Substitutions in a minibinder against a Planctomycetota globin

The target is a globin from a Planctomycetota bacterium.

Target sequence: MTQTDAPSLWERFGGDPVFAPLLADFYARVAASPIRPLFPEDFAETLQKQFAFQSEFWGGPARYSPWRGHPRLRARHLPFTIGMPEATAWLACMEAAVAASAMSEAMRPMFLERMRAIAMAMINQPVGDPPRDT

Starting binder sequence: VTREELEEIKEYFREIRDIRQTENNVYFRYEYDGEEYEWFRIRKTPGFTVDILYQAFFFYSFLK

Modelled complex:
Amino acid sequence: MTQTDAPSLWERFGGDPVFAPLLADFYARVAASPIRPLFPEDFAETLQKQFAFQSEFWGGPARYSPWRGHPRLRARHLPFTIGMPEATAWLACMEAAVAASAMSEAMRPMFLERMRAIAMAMINQPVGDPPRDT
Amino acid sequence: VTREELEEIKEYFREIRDIRQTENNVYFRYEYDGEEYEWFRIRKTPGFTVDILYQAFFFYSFLK
């Protein structure tokens, strides 16, 4: 019996039954894509972290807590320079996985709009000393 | 994005040593063992929120 607001976006997107196979399909597509070299050899932990993070991010169960503050030694060479080609390939993998998923047609546009915004935000560029906060 | 939100991101992703922003950009760097520290820039797209920034940093946490 819920007392609060409407169901979370996690639930509206379809929850665990939708996201688990969607993310597995996504990483299978990544493995066959030009962005494969950006990722570790074994996707098992990557998939678990992604599922946990997206669950928490969309207001579902808070599953990402074990990974918060992950040891720095694990990712010493980040970030890579990510340009438009990498972001576009990432987004294409996500779009295809959503199209093959059980996510309702009504919710796909909202989810994909957010995925597009994320893909654009991943684009980065090395710079010298930045300006002060203004 | 507020300064408080940027500080929360640093607590959430401990590999981020420093983060700053201007009207149109976010700047961040990771701690390196070597002698050089690189700053990176993310451009703020229209509708940019701290949630989008969390997702970008999360994506970076997977990279080799």
């Amino acid at each position: 019996m819920t007392q609060t607001d409407a169901p979370s976006l996690w639930e509206r997107f379809g929850g665990d039954p939708v996201f688990a196979p969607l993310l597995a399909d996504f990483y299978a597509r990544v493995a066959a894509s030009p962005i494969r070299p950006l990722f570790p050899e074994d996707f098992a932990e990557t998939l678990q972290k992604q599922f946990a993070f997206q669950s928490e991010f969309w207001g579902g169960p808070a599953r990402y807590s074990p990974w918060r503050g992950h040891p720095r030694l694990r990712a010493r060479h980040l970030p890579f320079t990510i340009g438009m080609p990498e972001a576009t390939a990432w987004l294409a993998c996500m779009e295809a996985a959503v199209a093959a998923s059980a996510m309702s047609e009504a919710m796909r546009p909202m989810f994909l709009e957010r995925m597009r915004a994320i893909a654009m935000a991943m684009i980065n560029q090395p710079v010298g000393d930045p300006p002060r906060d203004t | 994005v507020t300064r408080e939100e940027l500080e929360e991101i640093k607590e959430y992703f401990r590999e981020i040593r420093d983060i700053r922003q201007t009207e149109n950009n976010v700047y961040f760097r990771y701690e390196y063992d070597g002698e050089e520290y690189e700053w990176f820039r993310i451009r703020k797209t229209p509708g940019f929120t701290v949630d989008i920034l969390y997702q970008a940093f999360f994506f970076y946490s997977f990279l080799k």

All structures and binding effects described here are computed predictions, and none has been measured in a laboratory.

Trial 1 changes the binder's Q to V at position 55 and F to N at position 58, both in its second helix. Against the starting design, predicted binding is weaker. V55 still lies against target F53, F57 and I118 but cannot make glutamine's hydrogen bond to Q54. N58 keeps target F53 and hydrogen bonds to Q50, while losing K49 and Y64. Either loss could matter, and the starting design remains the running best.

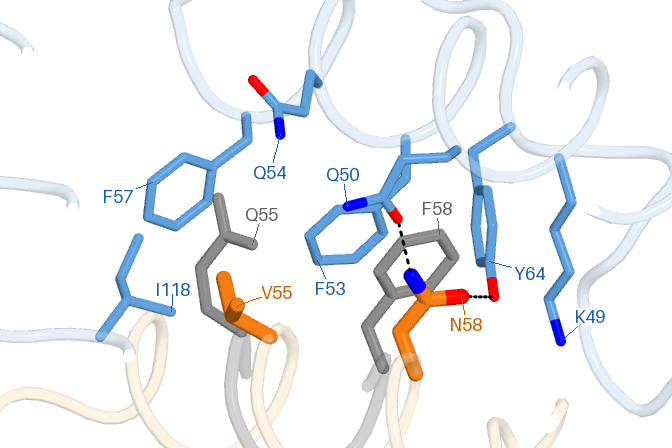
Q to V at position 55 and F to N at position 58, with old side chains gray, new ones orange, and target residues including Q50, F53 and Q54 blue. Each close-up shows one of several predicted models, with close polar atoms joined by dashes; the description keeps to bonds found in a majority of the models.

Trial 2 is F to M at position 58, and the predicted direction for binding is upward. Methionine keeps the contacts with target F53 and Y64 and gives up K49 and Q50. A flexible, nonpolar side chain may fit against those aromatic rings more comfortably than a rigid ring does. M58 is carried forward.

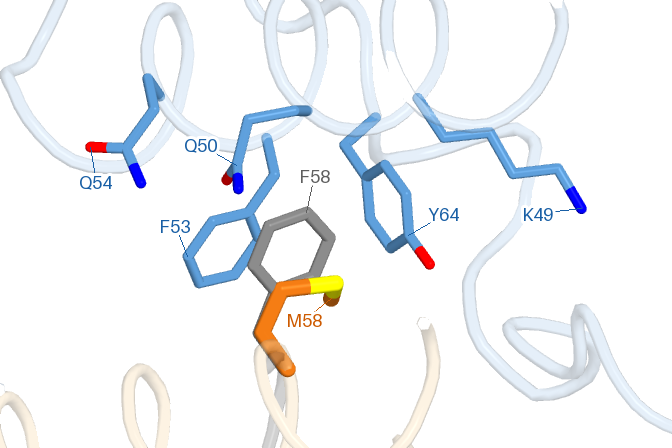
F to M at position 58, with target K49, Q50, F53 and Y64.

Trial 3 looks at Y to M at position 12 and Y to F at position 32. The predicted call is that the pair enhances binding. In the first helix, position 12 leaves target R68 and has no lasting partner. Loop residue 32 sheds its hydroxyl and shifts from target A75, R76 and H77 to A75 and L78, a greasier setting that plausibly suits phenylalanine. Binder I52 and Q55 also gain contacts with target R114, and binder Y54 with target F57. Neither substitution can be credited alone, and both are kept.

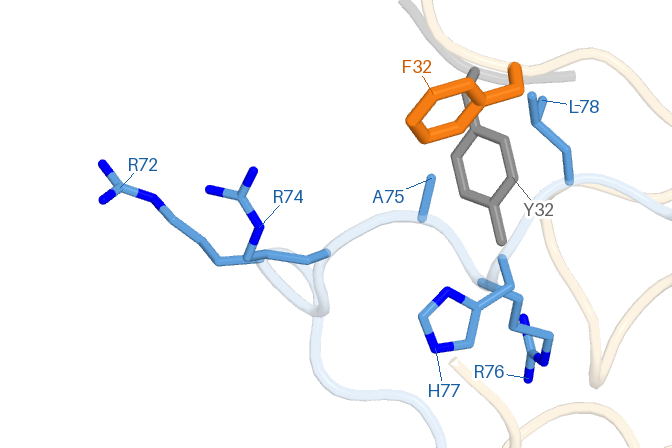
Y to F at position 32, with target A75, R76, H77 and L78.

Trial 4 combines R to Q at position 14 with M to Y at position 58. By the model's reckoning, this variant is a far weaker binder than the running best. Loop residue 14 loses its glancing contact with target H70 and P71. Y58 meets target F53 and Y64 as methionine does, but binder Y54 and Q55 lose target F57 and R114, respectively. The bulkier ring may nudge the helix, although position 14 could also be responsible.

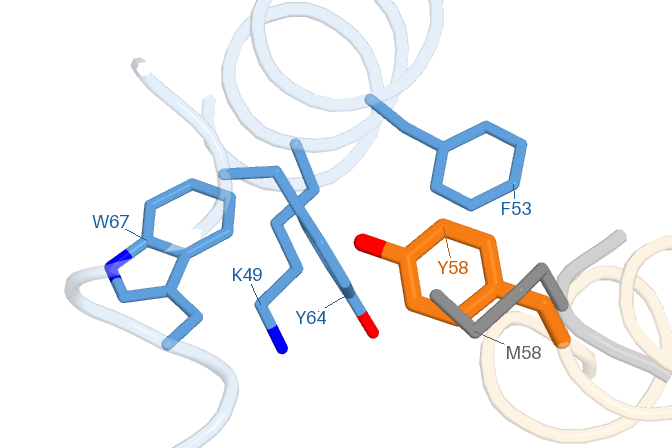
M to Y at position 58, with target K49, F53, Y64 and W67.

When it comes to trial 5, F to A at position 13 and T to D at position 45, predicted binding gets worse. Both are loop positions. F13 has no stable partner on the target, A13 only brushes target P71 and L73, and residue 45 grazes target M120 before and after. These contacts do not explain the drop.

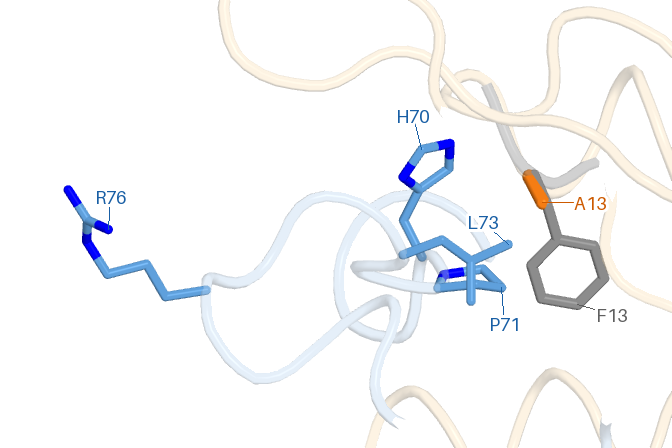
F to A at position 13, with target H70, P71, L73 and R76.

Trial 6 has D to W at position 51 and Y to L at position 60, and its computed affinity is far lower than the running best's. The variant cannot be placed reliably on the target, so its new contacts are unknown. In the running best's second helix, D51 rests on target F57, while Y60 sits against target I82 and M122 and hydrogen bonds to N124 and the M122 backbone. A leucine side chain cannot make those bonds, which is a plausible cost, but the large tryptophan may also interfere.

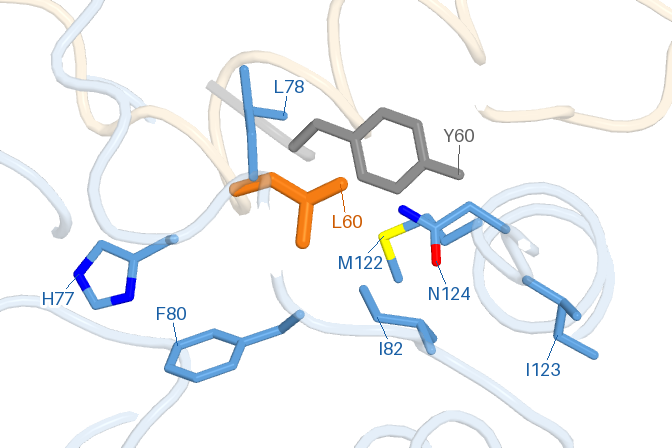
Y to L at position 60, with target F80, I82, M122 and N124.

Trial 7 sets F to W at position 62 against the running best, and predicted binding is weaker. Both rings, late in the second helix, contact target K49, Q50 and F53. Further back, binder Y54 loses target F57 and binder Q55 loses target R114, so the larger ring may alter how the helix sits. A new salt bridge from binder D33 to target R76 apparently does not compensate.

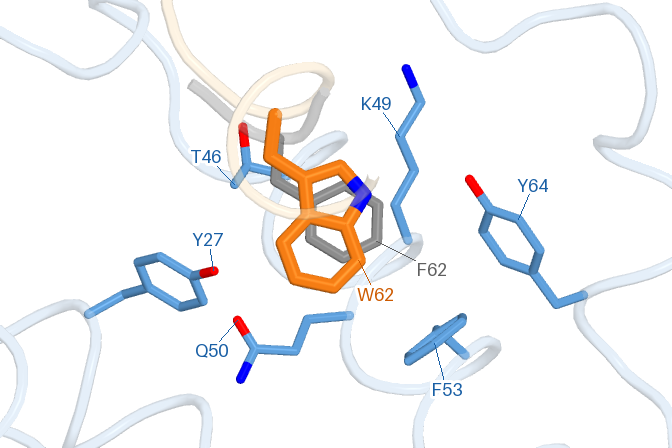
F to W at position 62, with target K49, Q50 and F53.

Trial 8 is R to P at position 14, and modelled binding moves downward. The light touch on target H70 and P71 disappears. Despite some gains elsewhere, binder Y54 and Q55 lose target F57 and R114 as in trial 4, this time with position 58 unchanged. Since glutamine also accompanies a drop, arginine may help this loop hold its position, and proline's stiff backbone need not be the whole explanation.

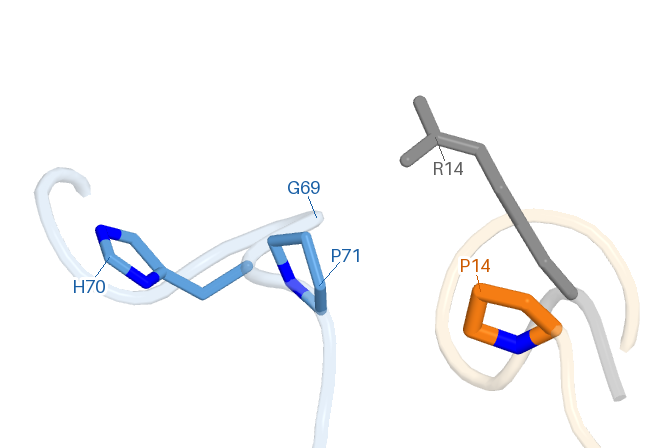
R to P at position 14, with target G69, H70 and P71.

Trial 9 looks at M to W at position 12 and R to W at position 14, and the prediction is reduced binding. W12 reaches target E56, Y64 and R68, where methionine has no persistent contact, and W14 settles on target G69 in place of H70 and P71. Meanwhile binder I52 loses target R114, and binder Y54 loses target F53. Added bulk at the edge may come at the expense of the second helix's fit.

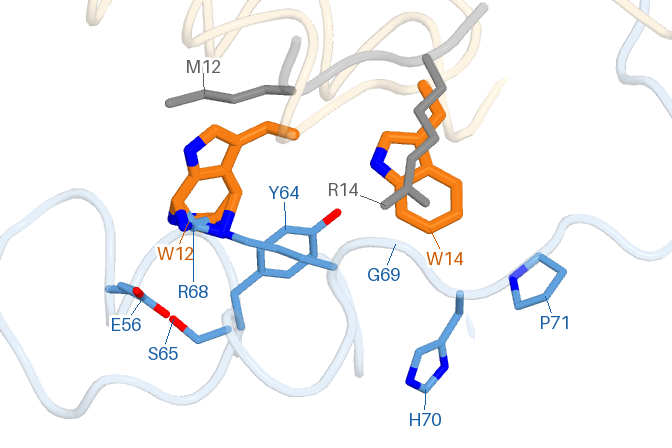
M to W at position 12 and R to W at position 14, with target E56, Y64, R68 and G69.

Trial 10 pairs F to Y at position 40 with F to M at position 59. The model rates this variant a stronger binder than the running best. On the third strand, residue 40 keeps target N124 and P126 and trades P79 for Q125, which binder R41 now also leans on. In the second helix, M59 retains target Q50, F53, W90 and M122 but not I118. Methionine may adapt well to this largely hydrophobic pocket, though its share of the gain is unknown. Both substitutions are carried forward.

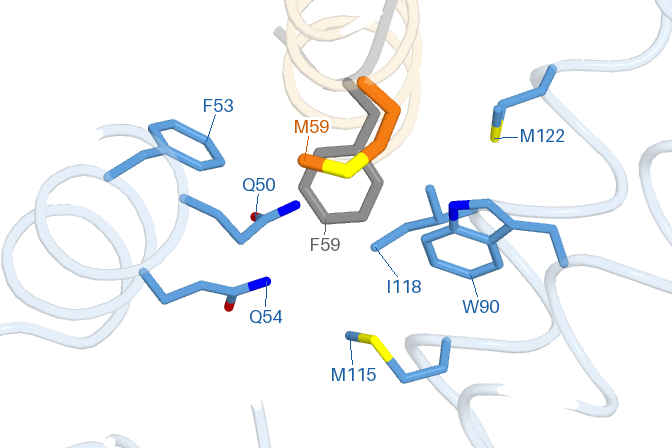
F to M at position 59, with target F53, W90, I118 and M122.

With trial 11, S to A at position 61, predicted binding stays about where it was. This second-helix serine has no consistent target contact, and alanine only skims target R72 and L73. The hydroxyl seems to matter little, and the running best keeps S61.

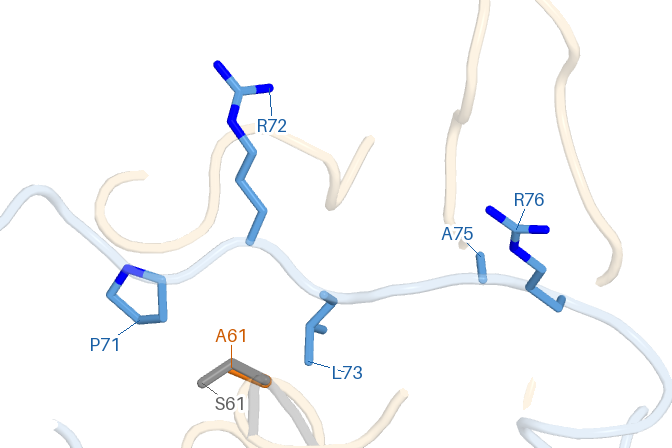
S to A at position 61, with target R72 and L73.

Trial 12 carries Q to L at position 21, Y to K at position 37 and T to D at position 49. Its expected affinity is far lower than the running best's. Residue 21, on the first strand, hydrogen bonds to target D133 and T134 through its backbone, so leucine preserves those bonds. Loop residue 37 has no regular target contact in either form, and loop residue 49 gains only a faint one with target R114. Elsewhere, binder Y54, Q55 and M59 lose packing against target F57, R114 and W90, respectively, which suggests a disturbed second helix.

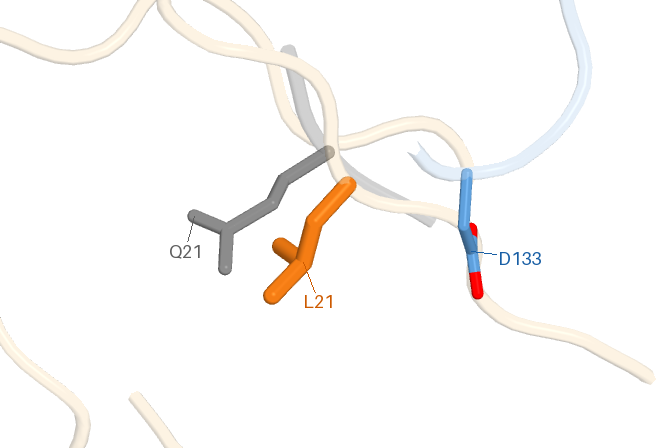
Q to L at position 21, with target D133.

Trial 13 makes just Q to L at position 21 and Y to K at position 37. Versus the running best, it is predicted to be weaker. The backbone bonds persist and K37 again finds no partner. Binder Y60 loses target I82, but the contacts offer little other explanation. The drop is smaller than in trial 12, implying that D49 does additional harm there, even though its charge might seem to suit target R114.

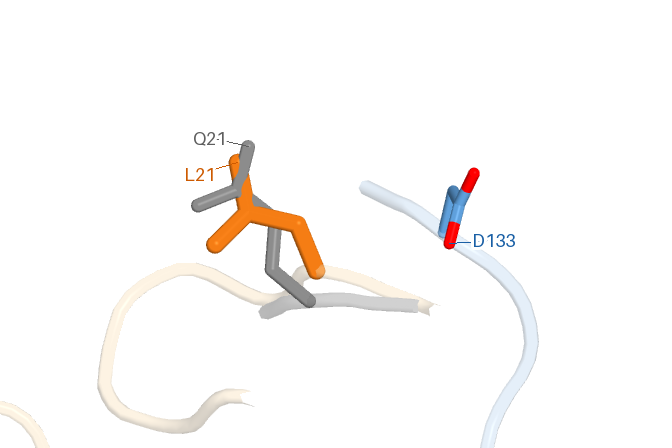
Q to L at position 21, shown beside target D133.

Trial 14 is Y to E at position 40, and computed binding shows essentially no movement. Glutamate keeps target P126, gives up Q125 and hydrogen bonds to N124, while binder Y60 loses its own bond to that asparagine. Gains and losses may cancel, and a ring does not appear essential here. Y40 stays in the running best.

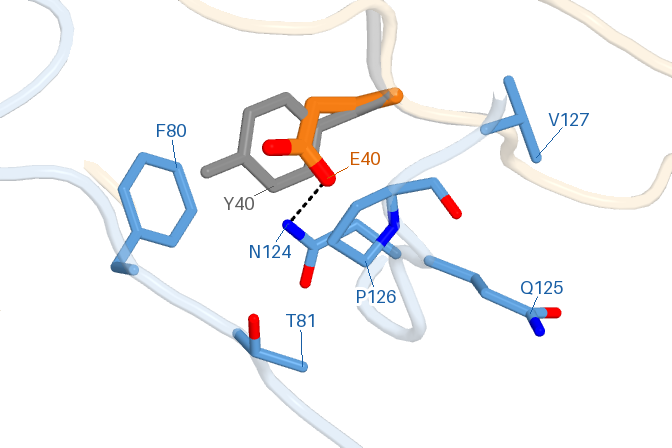
Y to E at position 40, with target N124, Q125 and P126.

Trial 15 looks at Y to F at position 30, Y to R at position 40 and Q to G at position 55. The predicted call is enhanced binding. On the second strand, residue 30 goes from grazing target L78 to resting on F80. R40 leaves target P126 but extends across F80, T81, N124 and Q125, hydrogen bonding to T81, N124 and the F80 backbone. Arginine's reach and hydrogen bond donors seem well suited to bridging these target loops. G55 gives up glutamine's packing and its bond to target R114, leaving only slight contact with F53 and I118. All three are kept, with their separate effects unresolved.

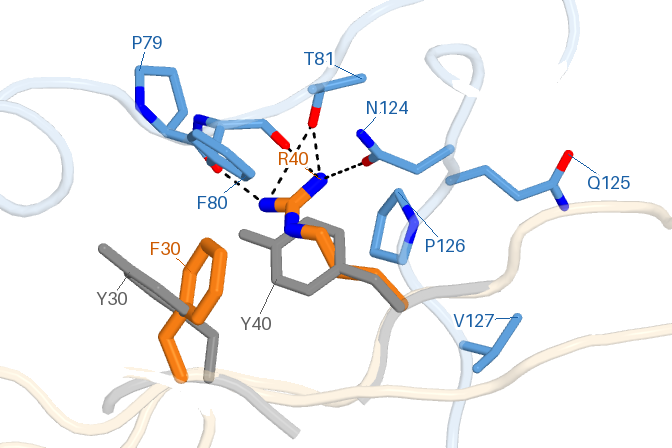
Y to R at position 40 and Y to F at position 30, with target F80, T81, N124 and Q125.

Trial 16 makes Y to P at position 27, F to Y at position 32 and R to K at position 40. By the model's estimate, it is a far weaker binder than the running best. No trustworthy bound structure emerges, so only the old contacts can guide us. Binder Y27 lies on target V127, P130 and P131, and proline would remove that ring and could disrupt the second strand. Y32 restores a hydroxyl where F32 meets target L73 and R76, and lysine is unlikely to reproduce arginine's hydrogen bond network. Any of these could contribute.

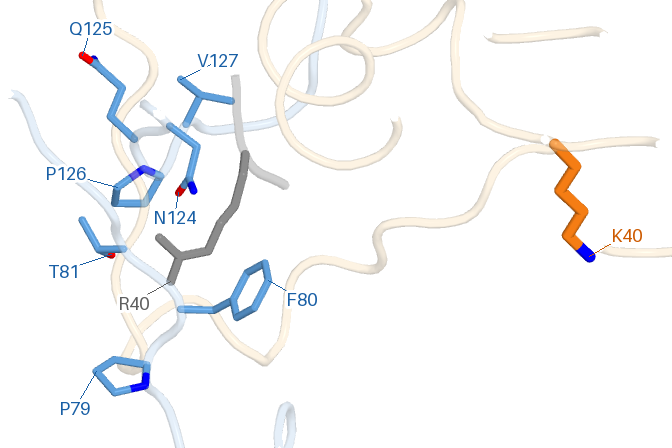
R to K at position 40, with the variant laid onto the earlier design's pose, beside target F80, T81 and N124.

The overall best is the design from trial 15, predicted to bind far better than the start and with a confidently modelled interface. It carries M12, F30, F32, R40, G55, M58 and M59.

Final binder sequence: VTREELEEIKEMFREIRDIRQTENNVYFRFEFDGEEYEWRRIRKTPGFTVDILYGAFMMYSFLK

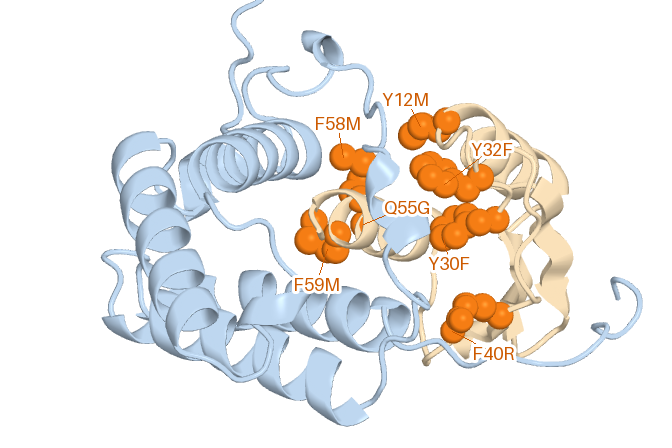
The whole final complex, with the target pale blue, the binder pale orange and side chains that differ from the start as orange spheres.

For this target, the predictions favor a nonpolar helix face against target F53, Y64, W90 and M122, supplied by binder M58, M59 and F62. Moderate size seems best, since single substitutions favor methionine over phenylalanine at 58 and phenylalanine over tryptophan at 62. Nearby, binder Y60 offers a ring that can also hydrogen bond to target M122 and N124, while position 55 can do without a side chain in the final combination.

The predictions also favor a sheet that holds the target's C-terminal stretch. Binder Q21, W39 and R41 make backbone hydrogen bonds to it, and binder Y27 lays a ring on its prolines. A long hydrogen bond donor at 40 links target F80 and T81 to N124, and phenylalanines at 30 and 32 cover target F80, L73 and R76, although each of these is supported only in combination.

The things to avoid, on these predictions, are extra bulk at binder positions 58 and 62, replacing R14, and probably aspartate at 49. Proline at 27 and loss of Y60 are suspect on chemistry and on combined trials. New contacts at the rim are no guarantee of better predicted binding, and residues that hardly meet the target are not automatically free to change.